The target is an RNA-binding protein from Thermoprotei.

Target sequence: MSTMWMGEENTMQKKSRKVKEAIQGKAHVNIGKQGITENVIREIERRLDDEEVIKVRVLRSFKRASGREIEDIAEEVAEKVNARVVDVRGNVFVLVKIKSRRK

Starting minibinder sequence: MSLEEKKRALRETFLRTRREIFERFRRIRDKMRALGLDSLPFMMAISDAERPFARAMRAIERIIEAIEAQ

Every structure and binding effect described here was predicted by computation, and none was measured.

The first round tested F22K in the binder's first helix, where Phe22 lay against the target's Glu71 and Asp72. The predicted effect was strongly negative, and the starting design remained the running best. The variant could not be placed reliably on the target. Although lysine complements these acids in charge, it probably could not replace the broad packing surface of the ring.

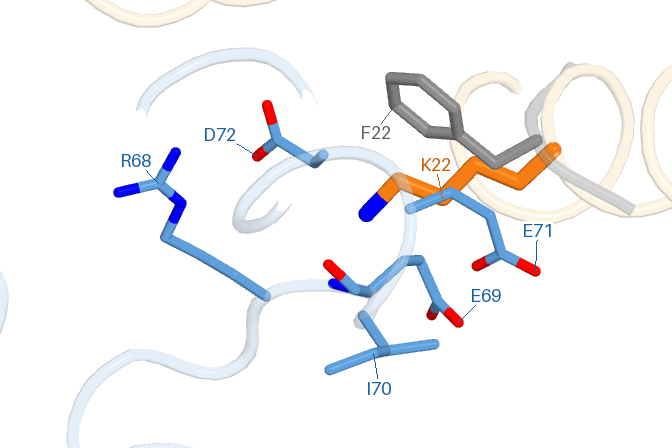
F22K overlaid on the earlier pose near target Arg68 through Asp72, with the old side chain gray, the new one orange and target residues blue. Each close-up shows one of several predicted models, with close polar atoms joined by dashes; a bond that most other predictions lack is treated as absent in the text.

A54K, in the second helix, replaced an alanine that touched the target's Glu75. The calculation disfavored it. Lys54 reached target Glu71 and formed a salt bridge with Glu75, so its own contacts do not explain the loss. Confining a flexible, charged side chain may have cost more than the bridge returned.

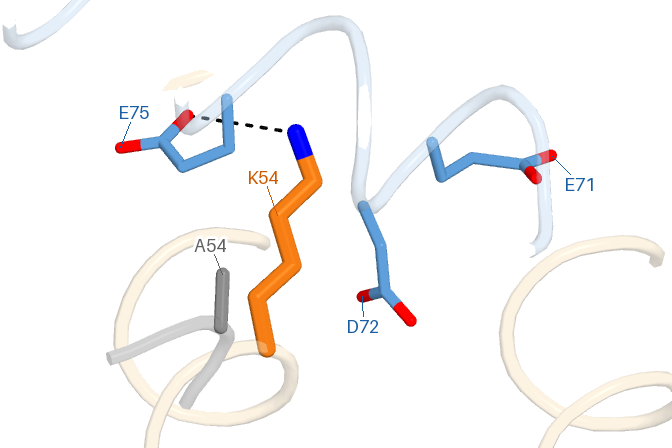
A54K beside target Glu71, Asp72 and Glu75.

Next came R29Y, at a first-helix arginine that formed a salt bridge with the target's Glu75. This substitution was expected to reduce affinity sharply. No dependable model of the complex emerged, which suggests that this acidic surface needed the charge or reach of arginine.

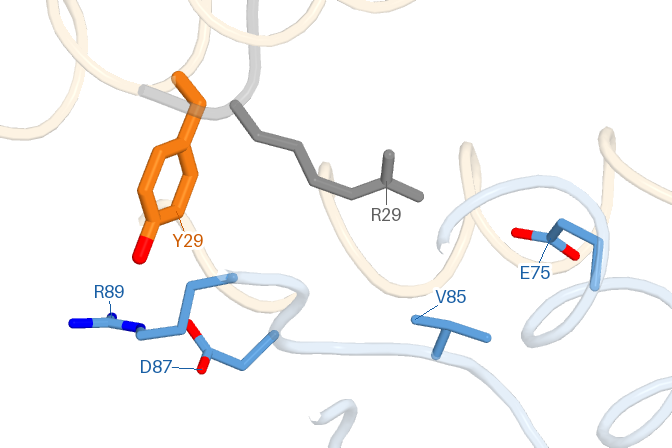
R29Y overlaid on the earlier pose near target Glu75, Val85, Asp87 and Arg89.

D48E lengthened a second-helix aspartate that rested against the target's Arg84 and paired with its charge. The predicted effect was neutral, and the substitution was not kept. Glu48 made the same interactions, so the salt bridge seemed to tolerate either length of acid.

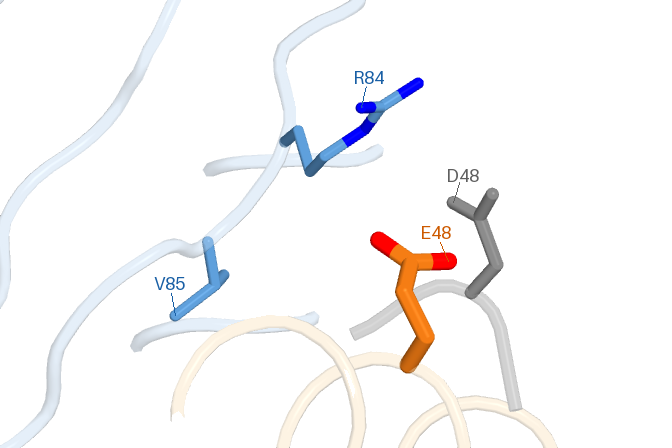
D48E beside target Arg84 and Val85.

A54I returned to the binder's small alanine next to target Glu75. The calculation strongly favored it, and this design became the running best. Ile54 contacted both Glu71 and Glu75 of the target, while the binder's Glu50 no longer sat near the like charge of Glu75. Glutamate has a nonpolar stem beneath its charged tip, and isoleucine probably filled space against those stems without bringing in a charge as lysine had.

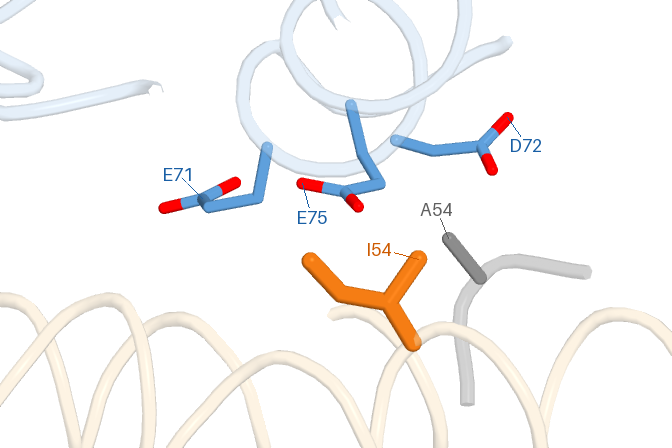
A54I beside target Glu71, Asp72 and Glu75.

I54P then exchanged that isoleucine, seated against target Glu71 and Glu75, for proline. A large reduction in affinity was expected, and Ile54 stayed. Pro54 still touched both glutamates, but contacts shifted elsewhere along the interface. Proline lacks the backbone hydrogen needed for helical hydrogen bonding, so it likely disturbed the second helix.

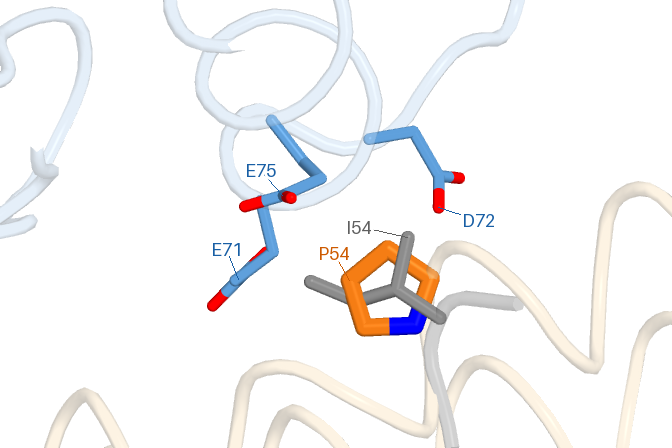
I54P beside target Glu71, Asp72 and Glu75.

R33D reversed a charge in the first helix. Arg33 had formed a salt bridge with target Asp87, hydrogen-bonded to the backbone of Val88 and leaned on Arg89 despite their shared charge. The predicted effect was strongly negative, and no trustworthy binding arrangement was found. Aspartate presumably gave up both polar bonds while setting a negative charge near Asp87.

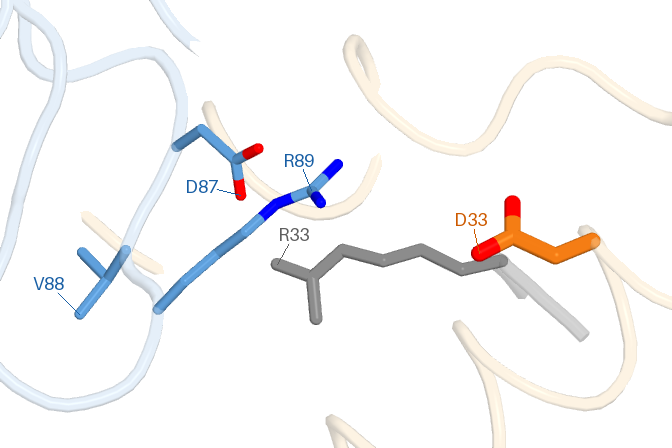
R33D overlaid on the earlier pose near target Asp87, Val88 and Arg89.

The following round tried E50H in the second helix, where Glu50 pressed against another acid, the target's Glu71. Predicted affinity was essentially unchanged, so the running best stood. His50 kept the contact without the repulsion, and the binder's Arg29 gained a salt bridge to Glu71. Lost packing of binder Arg18 and Arg19 against target Glu69 may have offset these gains.

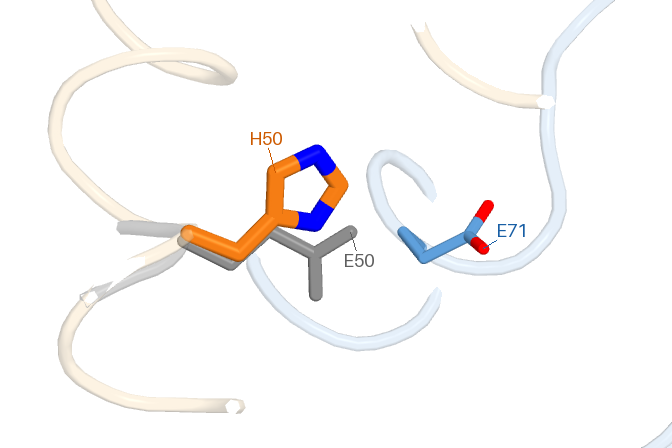
E50H beside target Glu71.

I54V trimmed a carbon from the binder side chain lying across target Glu71 and Glu75. The calculation showed no clear preference, and isoleucine was retained. Val54 reached both glutamates, suggesting that either branched hydrophobic residue could fill this space.

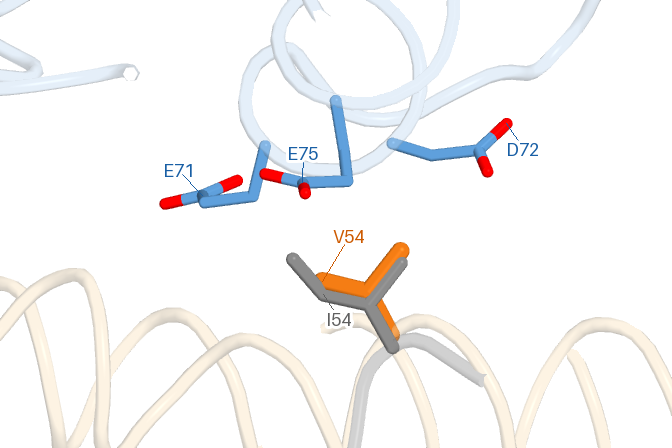
I54V beside target Glu71, Asp72 and Glu75.

R58N altered a second-helix arginine that formed salt bridges with target Asp72 and Glu79, touched Glu75 and lay near the like charge of Arg68. The substitution was expected to reduce affinity. Asn58 made only a hydrogen bond to Asp72. Losing the salt bridges probably outweighed any relief from repulsion.

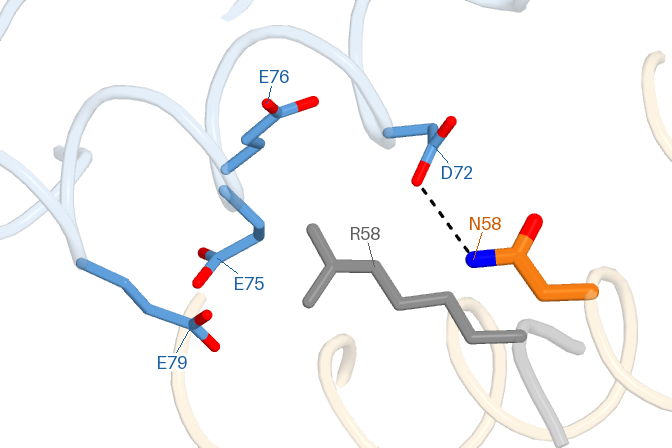
R58N beside target Asp72, Glu75, Glu76 and Glu79.

L40T fell near the start of the second helix, where Leu40 nestled among the target's Met12, Lys15, Ser16, Val19 and Val86. It was heavily disfavored by the calculation, which could not settle on a reliable complex. Threonine was likely too short and polar for this largely nonpolar patch.

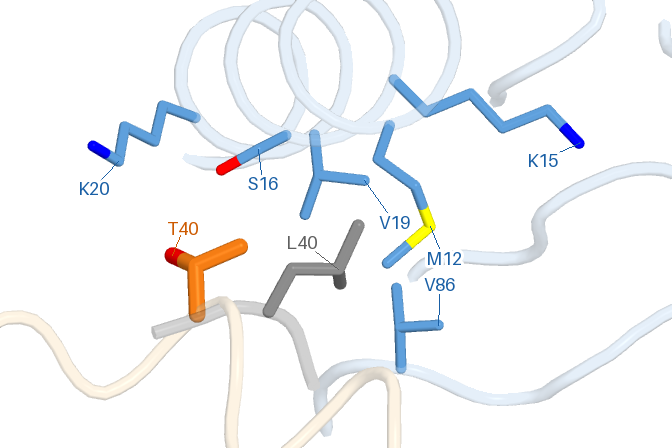
L40T overlaid on the earlier pose near target Met12, Lys15, Ser16, Val19 and Val86.

R51L replaced a second-helix arginine that lay against target Glu75 in a salt bridge and also sat near the positive Arg84. The predicted effect was neutral, and Arg51 stayed. Leu51 still touched Glu75. Packing may have mattered more than charge here, or the lost attraction and lost repulsion may have cancelled.

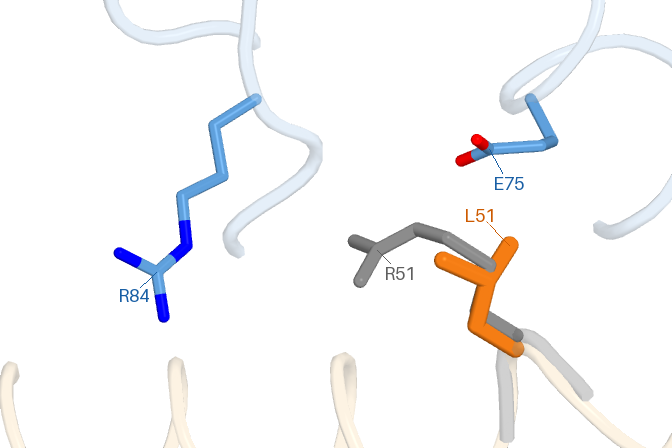
R51L beside target Glu75 and Arg84.

E50L revisited the binder glutamate that faced the target's Glu71. The predicted effect was positive, and the substitution joined A54I in the running best. Leu50 rested on Glu71, and the binder's Arg29 gained both packing and a salt bridge with that residue. Histidine had also removed the acid and allowed this bridge, so the benefit plausibly depended on leucine's nonpolar surface or its preference for helices.

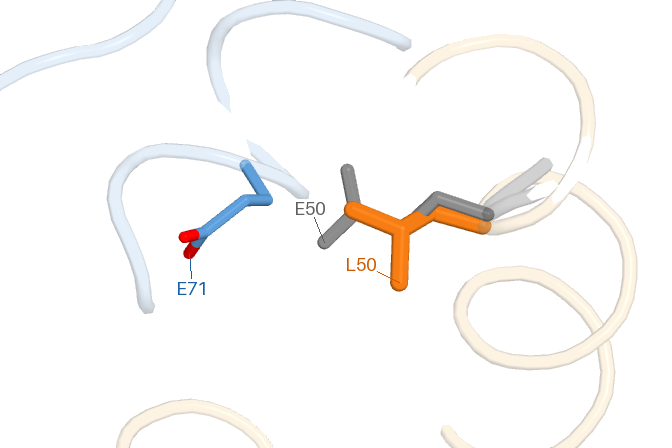
E50L beside target Glu71.

E23Q neutralized a first-helix glutamate that had no persistent contact with the target. It was expected to leave affinity about the same and was not carried forward. Gln23 found no lasting partner either, which probably explains the indifference.

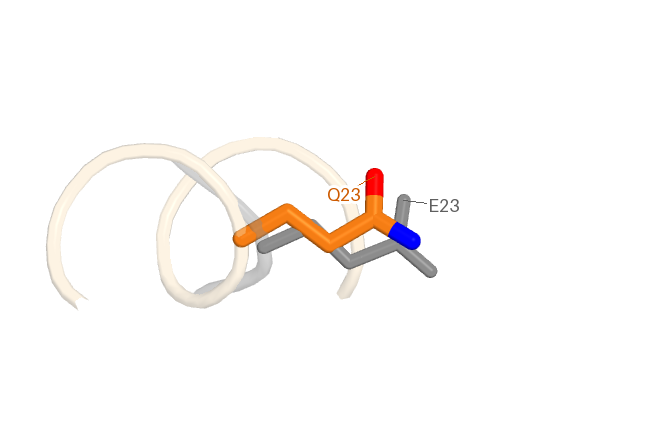
E23Q, with no target residue close enough to be drawn.

F22W enlarged the binder's aromatic ring, which in the running best lay against target Glu69 and Glu71. The calculation disfavored the change. Trp22 kept those contacts, extended to Asp72 and Glu75, and hydrogen-bonded to Asp72. However, the binder's Arg18 lost its hold on target Gly67 and Glu69, pairing instead with Asp72 near the like charge of Arg68. The bulkier ring may have gained its contacts at the expense of its neighbors.

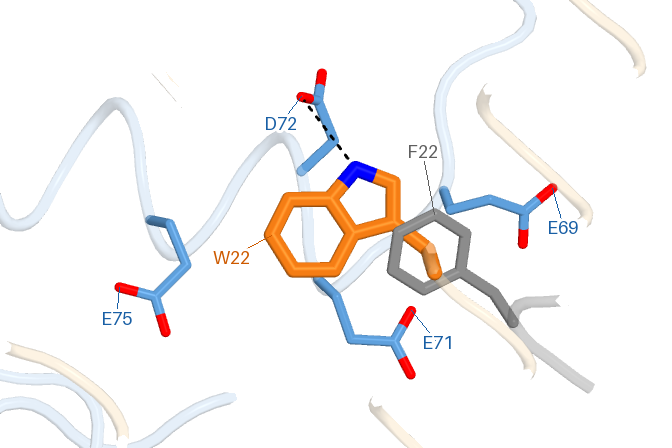
F22W beside target Glu69, Glu71, Asp72 and Glu75.

S47Y changed a second-helix serine that touched the target's Val85 and hydrogen-bonded to its backbone. This substitution was expected to enhance affinity and was added to the running best. Tyr47 stretched along the target strand from Val85 to Val88 and bonded to the backbone of Val88 instead. The ring likely helped by covering more of the strand while still offering a hydroxyl group.

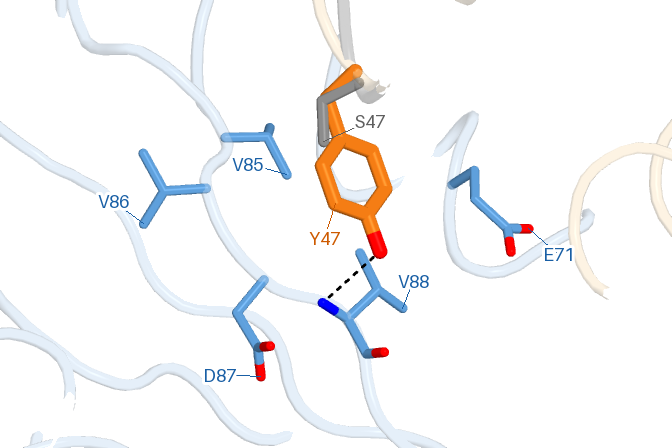
S47Y beside target Glu71 and Val85 through Val88.

P41E replaced a proline early in the second helix that touched the target's Met12. The calculation was indifferent, and proline was kept. Glu41 preserved that contact, although the binder's Met44 lost its own with Met12. The position appeared to make little demand on its side chain.

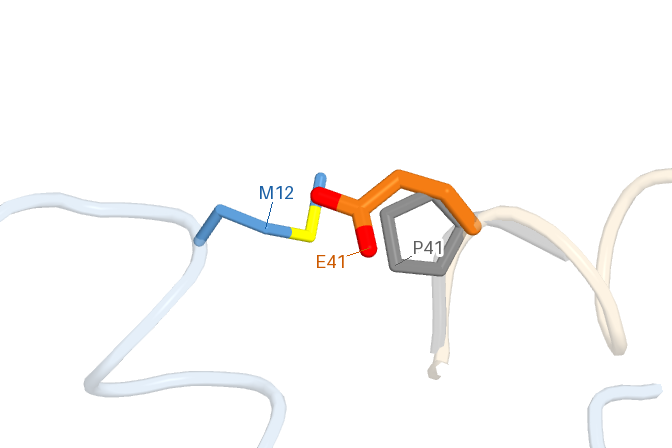
P41E beside target Met12.

R33Y put a ring in place of the binder arginine that engaged target Asp87, Arg89 and the Val88 backbone. The predicted effect was negative. Tyr33 only grazed Asp87, and the binder's Arg29 lost its salt bridge with target Glu71. As with aspartate, the likely cause was the loss of arginine's charge pairing and backbone hydrogen bond.

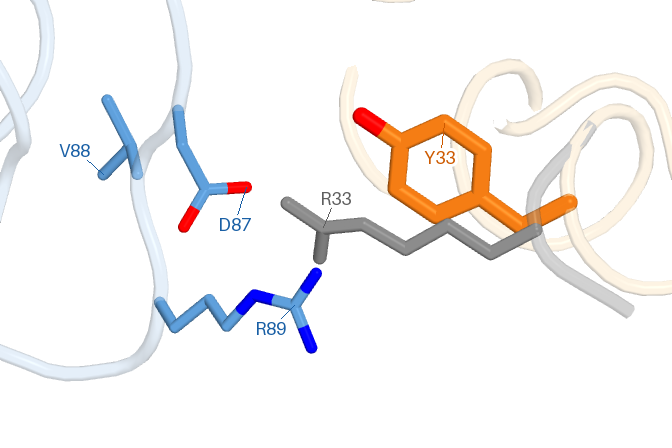
R33Y beside target Asp87, Val88 and Arg89.

The best design overall carried A54I, E50L and S47Y. The calculation strongly favored it over the start and modelled its interface with confidence.

Its sequence: MSLEEKKRALRETFLRTRREIFERFRRIRDKMRALGLDSLPFMMAIYDALRPFIRAMRAIERIIEAIEAQ

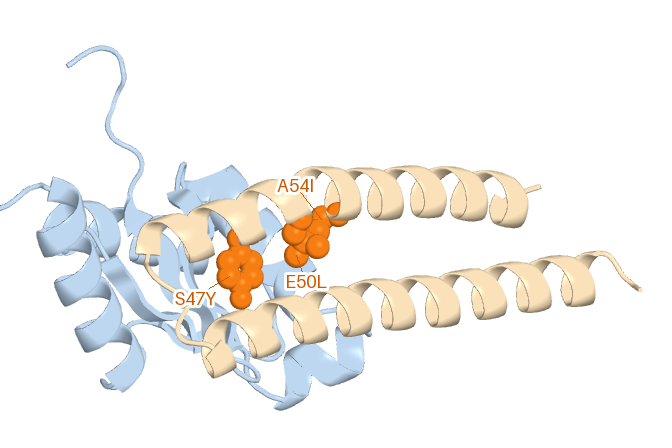
The whole final complex, with the target pale blue, the binder pale orange and the S47Y, E50L and A54I side chains as orange spheres.

Against this target, the predictions favored a binder that combined nonpolar packing with well-placed arginines. On the acidic surface around target Glu69, Glu71 and Glu75, they preferred phenylalanine at binder position 22, leucine at 50, and isoleucine or valine at 54. Along the target strand from Val85 to Val88 they favored tyrosine at binder position 47, and in the patch around target Met12, Val19 and Val86, leucine at 40. Arginine was preferred at binder positions 29, 33 and 58, where it paired in the best design with target Glu71, with Asp87, and with Asp72 and Glu79, respectively. Binder positions 23, 41, 48 and 51 tolerated the one substitution tried at each.

The predictions argued against replacing those three arginines, putting a short polar residue at binder position 40, enlarging the ring at 22 or introducing proline at 54. They also disfavored lysine at 22 and 54, where a close-fitting nonpolar side chain appeared to matter more than a charge opposite to the target's.